Engineer: The target is the FMN-dependent NADPH-azoreductase of Pseudoalteromonas: MATAKIIALAGSLRKNSFNQAVINHAAQLAQQQGGEVEVISLAELNLPMFDEDIEAQGVPSSAQQLKDKLRSADAILLASPEYNGSITAVLKNAIDWASRTEAGATPAFRNKVVALFAASPGGLGGLRGLNHVRDILSGIGALVLGDQLAIAGIHGFVNDQGELTDSATSEKIAGLTSQLIDVTSKLKS

The starting antibody Fv, with heavy (HC) and light (LC) chains each numbered sequentially, is: VH: QVQLVQSGAEVKKPGASVKVSCKASGYTDNFFRTHWVRQAPGQGLEWMGWIFPNSGITNYAQKVQGRVTMTADTSTSTAYMDLRSLRSDDTAVYYCARLSSGGGMGVWGQGTTVTVSS VL: DIVMTQTPLSLSVTPGQPASISCKSSQSLLNPVGFTYLYWYLQKPGQPPQLLIYEVSKRASGVPDRFSGSGSGTDFTLKISRVEAEDVGIYYCMQDNLVSSTFGQGTKVEIK

Predicted structure:
């Protein structure tokens, strides 16, 4: 039986970011539910800012690595922080690199099932930014789930080690993660 | 705030099937699982399975695997448990239950008595 | 499946005296994400079960502070510091590992 191959990614470079905590937790729950999950760190990839002159001289190895991982995956767990009501610069840059499609290749985001998460200390939990991320990913061919999860007050649910400490929040993350796995499995069959 | 209301009592013969409903009111979040739990007369609680309403993903207890189907209709906020090939030892009160927001506050339906007798 | 074993199965308590119920699991309840989903329920006569304790030791809303839960790994305890007449019923522990749930056999608490 084919296992869903899932990439988990947070749109932040910060150590102990709230969105990294959420996506790490979602990845663990997805593994518990039978998914094959890889967490990608944008900090470790250290992507340069997208530049067509850089691309023309050779795609950076980190950008090619991200693209290859996405192409091999069936689905994406994505936690997107909200900066200025929108997507972070670092996440948009990752999308810009990974969406570049060489001749004859399949676009990396095409038909990937995406679950969107956001978390913030604020009352909307990053909801406004998720609307922009949805438009971006849908526009490049991703199958973004209709449900999404914006976690308000996240600072009360994460400890000093970046671990989620609220079981009700954990169950909500599991609910959206289970939907990702279910839809992905049905598309692969 | 969330309330679970179940369908009424059923009397069935062995070999028949029964479908119990569980309607949630005050429900604004369909990420939490709905559990089905039964209790035979004079016996303890027996977990039957759960469903995530938003995805339809289920997991069933081994003892009822193959005879039970759990479904959810999010447009009516109603979960269903269909138990087939009934036997006399399926006589029980059937509960739906939900782990709700706020860290495990449980909400239970009132119970549905199913009697299986020849 | 995880087996939950309660002791004692029956308990007669003088009003105002403490009561203690043990729940042991066949394997550790610490799940890979760091939570222990161990619950205690009270089923009063003629009623559905009601949640008392979630996540080992957290009291549900409206539950008096005479109820406390403790434990880790495989060993868990519910304590009632002073039993009152309204506490009569059957107490169940339950584990939930997000894959399956299992109840203990129940402990009947009576006033003597």
């Amino acid at each position: 039986m084919a296992t869903a191959k899932i990439i988990a990614l947070a749109g932040s470079l910060r150590k102990n970011s709230f969105n990294q905590a959420v996506i790490n937790h979602a990845a663990q729950l997805a593994q518990q539910q039978g998914g094959e999950v890889e967490v990608i760190s944008l900090a470790e990839l250290n992507l340069p800012m997208f530049d067509e002159d850089i691309e023309a001289q050779g795609v950076p190895s980190s950008a090619q690595q991200l693209k290859d991982k996405l192409r091999s995956a069936d689905a994406i767990l994505l936690a997107s922080p909200e900066y200025n009501g929108s997507i972070t610069a670092v996440l948009k840059n990752a999308i810009d690199w990974a969406s570049r499609t060489e001749a004859g290749a399949t676009p990396a985001f095409r038909n990937k099932v995406v679950a969107l998460f956001a978390a913030s200390p604020g009352g909307l939990g990053g909801l406004r930014g998720l609307n922009h991320v949805r438009d971006i990913l849908s526009g490049i061919g991703a199958l973004v789930l209709g449900d999404q999860l914006a976690i308000a007050g996240i600072h009360g649910f994460v400890n000093d080690q970046g671990e989620l400490t609220d079981s009700a929040t954990s169950e909500k993350i599991a609910g959206l993660t289970s939907q990702l796995i279910d839809v992905t499995s049905k598309l692969k069959s | 705030q969330v309330q679970l209301v179940q369908s009424g009592a059923e009397v069935k013969k062995p070999g028949a099937s029964v479908k119990v409903s569980c309607k949630a009111s005050g429900y604004t979040d369909n990420f939490f699982r709905t559990h089905w739990v039964r209790q035979a007369p004079g016996q303890g609680l027996e977990w039957m399975g759960w469903i995530f309403p938003n995805s339809g993903i289920t997991n069933y207890a081994q003892k009822v695997q193959g005879r039970v189907t759990m479904t959810a209709d999010t447009s009516t906020s109603t979960a269903y448990m269909d138990l087939r090939s009934l036997r006399s030892d399926d006589t029980a009160v059937y509960y739906c239950a939900r782990l709700s927001s706020g860290g495990g506050m449980g909400v239970w339906g009132q119970g549905t008595t199913v009697t299986v007798s020849s | 499946d995880i087996v939950m074993t309660q002791t004692p199965l029956s308990l007669s308590v003088t009003p105002g005296q403490p009561a203690s119920i043990s729940c042991k699991s066949s394997q550790s309840l610490l799940n890979p994400v760091g939570f222990t989903y161990l619950y205690w329920y009270l089923q009063k006569p003629g009623q559905p079960p009601q949640l008392l304790i979630y996540e080992v030791s957290k009291r549900a809303s409206g539950v008096p502070d005479r109820f406390s839960g403790s434990g880790s790994g495989t060993d868990f305890t519910l304590k009632i510091s002073r039993v009152e007449a309204e506490d009569v019923g059957i107490y169940y522990c339950m584990q939930d590992n997000l894959v399956s749930s299992t109840f203990g056999q129940g402990t009947k608490v009576e006033i003597k």

Analyst: All structures and binding outcomes here are computed predictions, and none has been measured.

Engineer: Would HC N54Y with LC V33W and Y37H be a step backward for this binder?

Analyst: Yes, predicted binding worsens sharply. In the starting design, our template, HC N54 hydrogen-bonds to target G175 and Q179, LC V33 rests against target H25, Q28 and L29, and LC Y37 hydrogen-bonds to target S170. The variant cannot be placed reliably. The larger rings may crowd the helices, but no single mutation can be blamed.

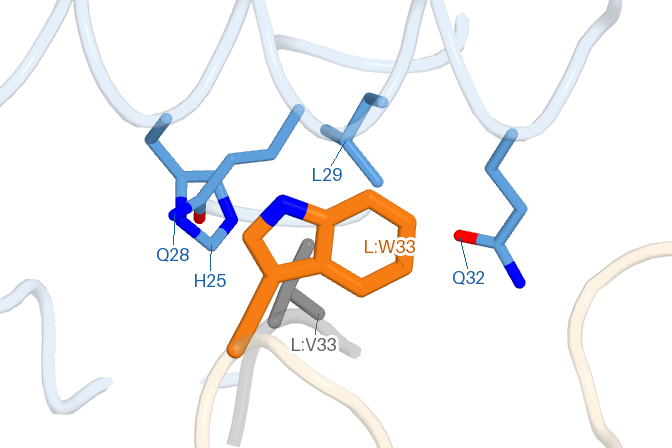
LC V33W is overlaid on the template's pose, with the old side chain gray, the new one orange and target H25, Q28, L29 and Q32 blue. The close-ups each come from a single predicted structure, whose polar contacts are dashed; the text counts only contacts that most of the models share.

Engineer: Could you help me understand how HC D29I and L99F with LC L98Y affect recognition of the target?

Analyst: Predicted recognition suffers badly. HC D29 forms a salt bridge with target K172, which isoleucine cannot make, while both leucines only graze the target around E171. Lost charge or added bulk could be responsible, but there is no dependable pose to check.

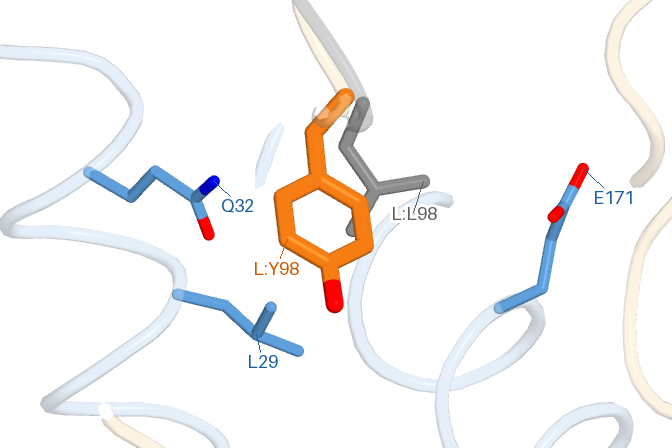
LC L98Y is overlaid on the template's pose beside target L29, Q32 and E171.

Engineer: Is HC S55R likely to make the binder stickier?

Analyst: No, it is predicted to be less sticky. This CDR-H2 serine hydrogen-bonds to target S178 and lies against Q179. The arginine's contacts are uncertain, but a long side chain may fit poorly so close to the helix, even with acidic target D182 nearby.

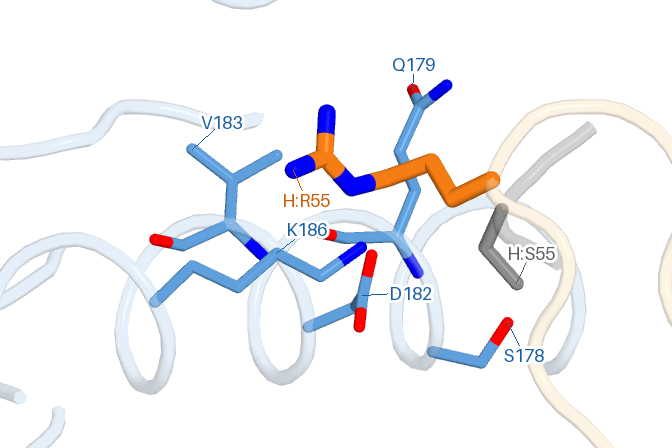
HC S55R is overlaid on the template's pose near target S178, Q179 and D182.

Engineer: Would LC V33L be a step backward?

Analyst: No, the prediction is more like standing still, so the template stays. In CDR-L1, leucine covers the same target H25, Q28 and L29 as valine, while LC F35 loses its packing against target S167. The patch seems to accept either aliphatic side chain.

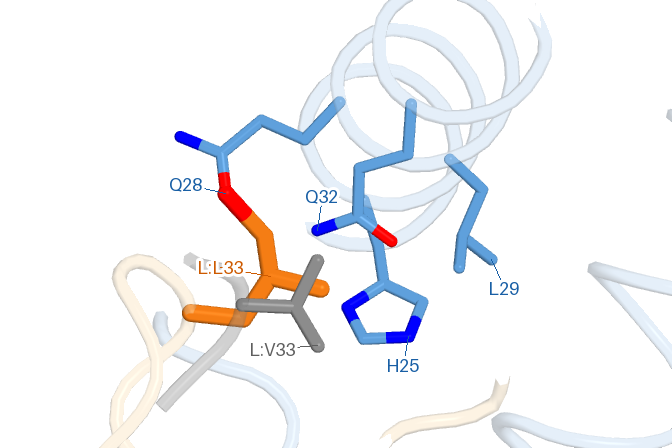
LC V33L is shown with target H25, Q28, L29 and Q32.

Engineer: What do HC N54Y and G104Y with LC V33S do to recognition?

Analyst: Modelled recognition suffers greatly, and no trustworthy pose emerges. Tyrosine replaces the HC N54 amide that bonds to the target G175 backbone, and another adds bulk where HC G104 skims target S167. Serine offers less nonpolar surface to the patch around target L29. Any of these could contribute.

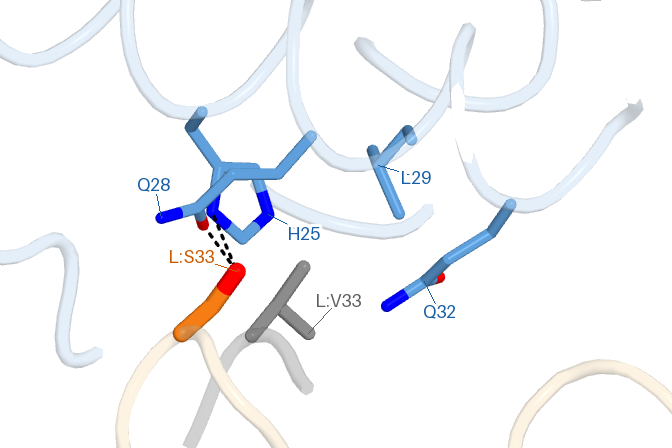
LC V33S is shown near target H25, Q28, L29 and Q32.

Engineer: Is HC R33Y likely to make the binder stickier?

Analyst: No, it is expected to be far less sticky. HC R33, in CDR-H1, holds target E171 through a salt bridge and a backbone hydrogen bond. The variant has no reliable placement. Tyrosine is neutral, so this lone mutation suggests that the charge pairing matters.

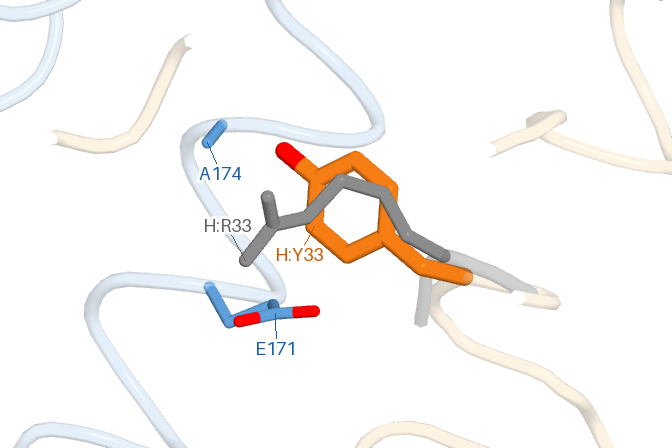
HC R33Y is overlaid on the template's pose beside target E171 and A174.

Engineer: Would HC R33H and L99I with LC P32T set the binder back?

Analyst: Yes, computed binding falls steeply, leaving the pose uncertain. HC L99 only brushes target E171, as LC P32 does target Q28 and Q32. Removing the HC R33 salt bridge is the obvious suspect, although this variant does not isolate it.

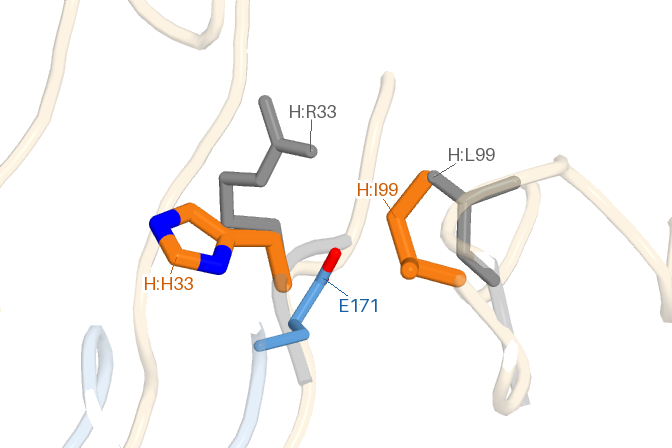
HC R33H and L99I are overlaid on the template's pose beside target E171.

Engineer: I wonder how HC S55Q affects recognition.

Analyst: Predicted recognition suffers severely. Glutamine can form hydrogen bonds, but its polar group sits farther out than the serine hydroxyl that meets target S178. Without a credible pose, I can only infer that polarity alone is insufficient here.

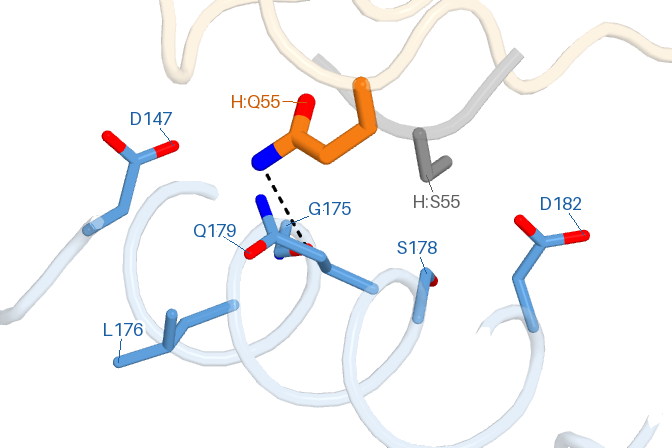
HC S55Q is shown with target D147, S178, Q179 and D182.

Engineer: Is HC S55K likely to make it stickier?

Analyst: No, much less sticky in the prediction, again without a settled pose. Lysine trades the compact hydroxyl beside target S178 for a long, charged chain. Arginine, glutamine and lysine all fare worse than serine, which points to size more than charge.

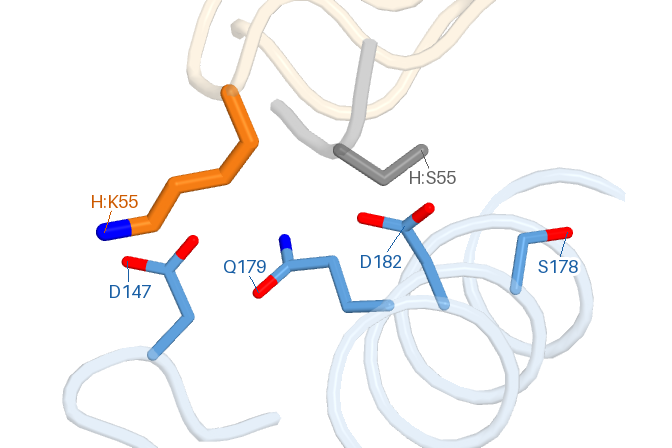
HC S55K is shown near target D147, S178, Q179 and D182.

Engineer: Would HC F32L be a step backward?

Analyst: No, it is a predicted step forward and becomes the template. In CDR-H1, phenylalanine lies against target A168, E171 and K172, and leucine keeps only E171 and K172. HC F31 also loses its packing on target G175, and HC N54 and S55 lose their hydrogen bonds to target G175 and S178. These contacts do not explain the gain.

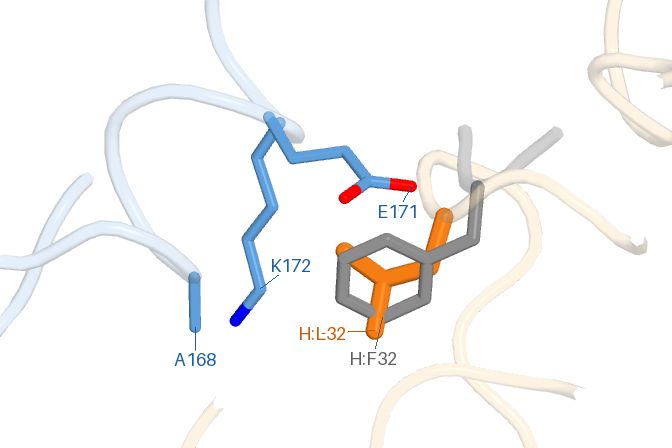
HC F32L is shown with target A168, E171 and K172.

Engineer: How does HC R33H alone affect recognition?

Analyst: Computed recognition suffers heavily, and the variant cannot be positioned with confidence. The template's arginine packs against target E171 as well as bonding to it. Histidine is shorter and mostly neutral, so, like tyrosine, it probably cannot replace the salt bridge.

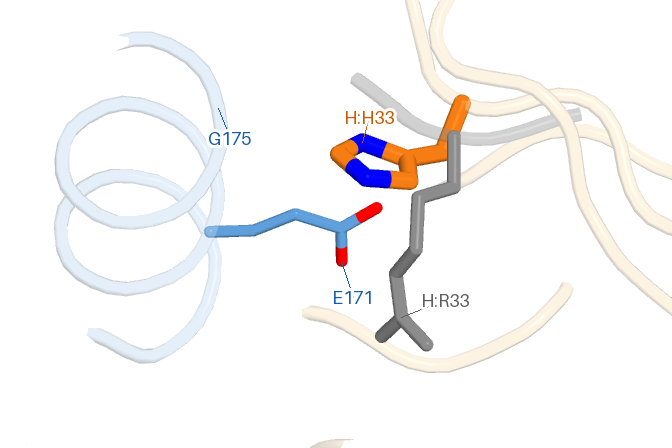
HC R33H is overlaid on the template's pose near target E171 and G175.

Engineer: Are HC I57L and G102D with LC V33F likely to make the binder stickier?

Analyst: Yes, it is predicted to be far stickier, and all three enter the template. LC V33 by now packs only against target H25 and Q28, whereas phenylalanine also reaches L29. HC L57 keeps target S178 and exchanges D182 for Q33. HC D102 grazes target S167, where glycine has no stable contact.

Elsewhere, HC F31 regains target G175, and the HC N54 and S55 hydrogen bonds return. HC S55 loses its packing against target Q179, and LC F35 against target D166 and S170. Fuller coverage of the L29 patch may help, but the credit cannot be divided among the mutations.

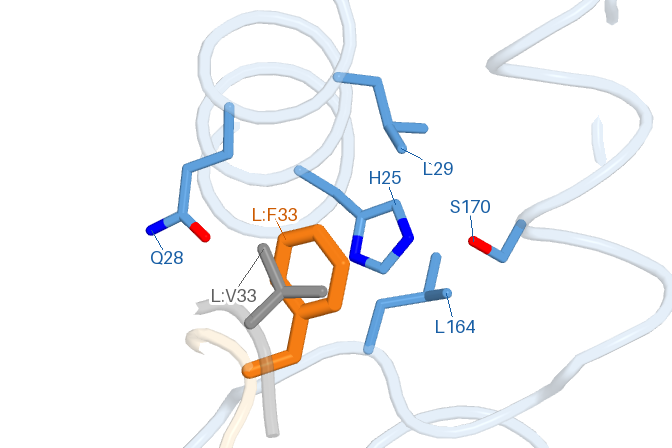
LC V33F is shown with target H25, Q28, L29, L164 and S170.

Engineer: Would HC L32E be a step backward?

Analyst: Yes, predicted binding worsens greatly. In this template leucine only lightly touches target E171 and K172, and glutamate does the same, so the contacts offer little explanation. The new negative charge may be repelled by E171, or be costly to shield from water.

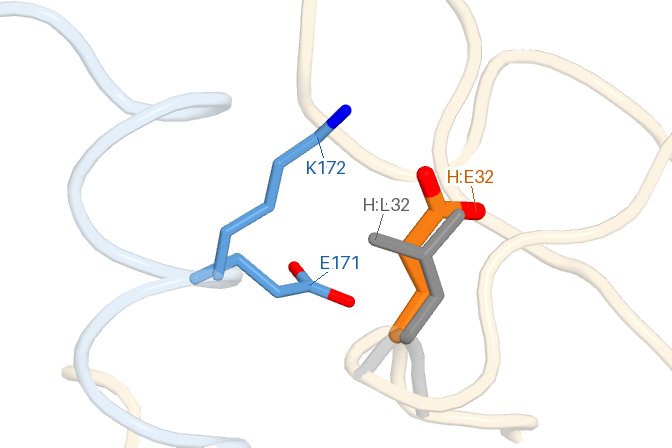
HC L32E is shown beside target E171 and K172.

Engineer: Could you explain the effect of LC F35G on recognition?

Analyst: Modelled recognition improves, and this variant becomes the template. The CDR-L1 phenylalanine now packs only against target T165, which glycine scarcely reaches. Meanwhile, LC Y37 gains a hydrogen bond to the T165 backbone. Removing the ring may let the loop settle and position that tyrosine better.

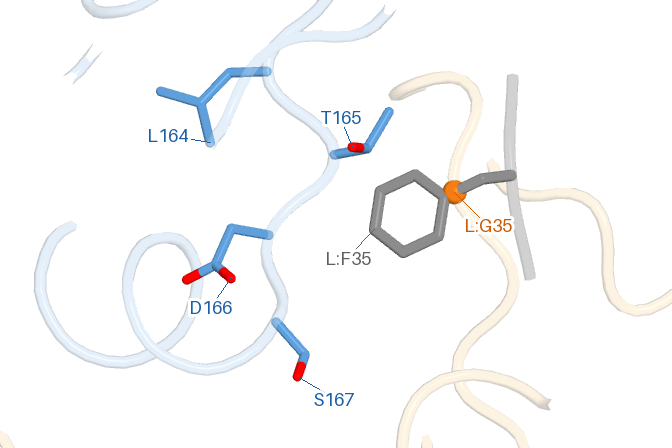
LC F35G is shown with target L164, T165, D166 and S167.

Engineer: Is HC N54H likely to make the binder stickier?

Analyst: No, predicted binding is about unchanged, and the template keeps asparagine. Histidine gives up the hydrogen bond to the target G175 backbone, but both it and HC S55 gain packing against target Q179. The new packing may offset the lost bond.

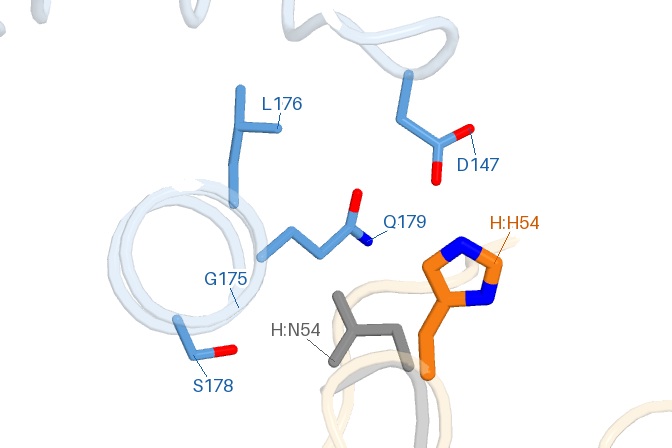
HC N54H is shown near target D147, G175 and Q179.

Engineer: Would HC D29E and S55Y with LC V99A be a step backward?

Analyst: Yes, a large one in the prediction. HC E29 forms a salt bridge with target K172, which aspartate now only brushes. HC Y55 leaves target S178 and D182 to hydrogen-bond with D147 and Q179, and LC A99 loses valine's faint contact with target Q32.

Elsewhere, the hydrogen bonds from HC N54 to target G175 and from LC Y39 to target S167 disappear, as does HC L57's packing against target Q33. The bulky tyrosine may displace its neighbours, though its effect is not isolated. Attractive new bonds need not improve the whole interface.

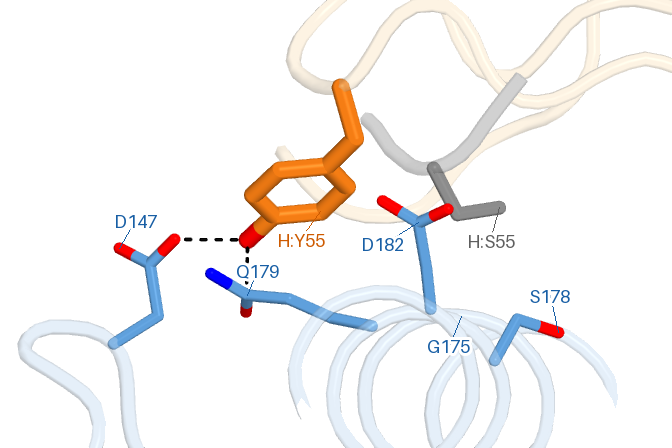
HC S55Y is shown with target D147, S178, Q179 and D182.

Engineer: What happens to recognition with HC N54L and L99Y plus LC Y37S?

Analyst: It is predicted to suffer badly. HC L54 cannot make the amide's bond to target G175 and only skims D147 and Q179. HC Y99 keeps target E171 but loses A168. LC S37 gives up tyrosine's hydrogen bond to target T165 and its packing across T165, D166, S167 and S170.

HC L32 gains packing on target E171, but HC F31, HC L57 and LC F33 lose target L149, S178 and L29, respectively. Losing the broad LC Y37 contact plausibly matters, though all three mutations may contribute.

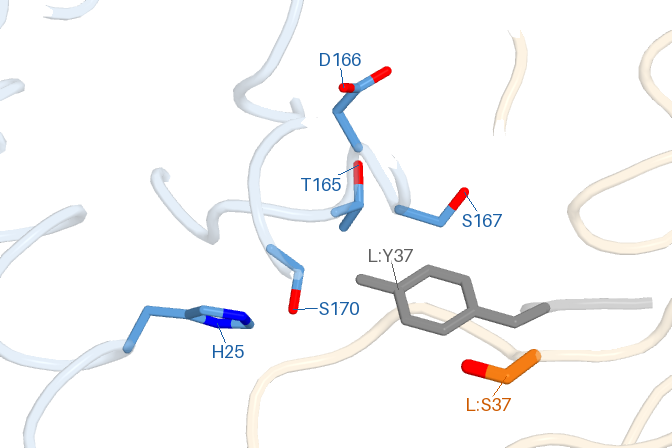
LC Y37S is shown near target T165, D166, S167 and S170.

Engineer: Which design comes out best overall?

Analyst: The template carrying HC F32L, I57L and G102D with LC V33F and F35G. Its predicted binding is far better than the start's, and its interface is modelled with confidence. Its sequence is: VH: QVQLVQSGAEVKKPGASVKVSCKASGYTDNFLRTHWVRQAPGQGLEWMGWIFPNSGLTNYAQKVQGRVTMTADTSTSTAYMDLRSLRSDDTAVYYCARLSSDGGMGVWGQGTTVTVSS VL: DIVMTQTPLSLSVTPGQPASISCKSSQSLLNPFGGTYLYWYLQKPGQPPQLLIYEVSKRASGVPDRFSGSGSGTDFTLKISRVEAEDVGIYYCMQDNLVSSTFGQGTKVEIK

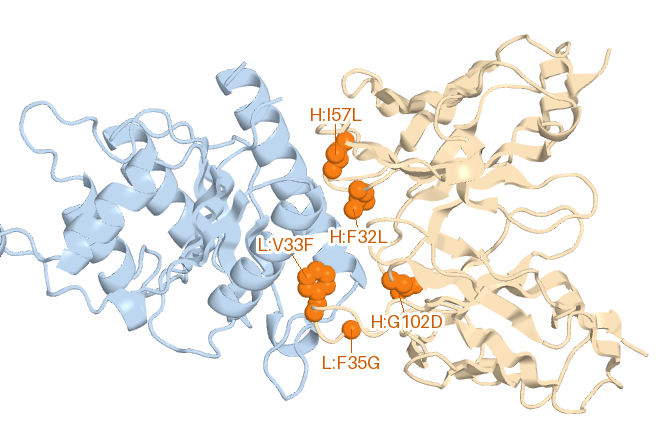
The whole final complex shows the target in pale blue and the binder in pale orange, with side chains that differ from the start as orange spheres.

Engineer: So what does this target want from a binder?

Analyst: The predictions favor a long, positive arginine at HC 33 to pair with target E171. Nonpolar side chains surround it along the same target helix: HC F31 against K172, G175 and L176, HC F52 against A174, G175 and S178, HC L57 against S178, and HC L99 against A168 and E171. They also favor a small serine at HC 55 and leucine at HC 32, while HC 54 accepts asparagine or histidine.

On the light chain, they favor glycine at LC 35, with LC Y37 spread over target T165, D166, S167 and S170, and LC Y39 and E55 hydrogen-bonding to S167. A hydrophobic side chain at LC 33 covers target H25, Q28 and L29, although phenylalanine's advantage appears only alongside other mutations.

The predictions argue against replacing HC R33, putting long or bulky side chains at HC 55, and placing a negative charge at HC 32. Replacing LC Y37 or HC L99 also looks risky, but that evidence comes only from combined mutations.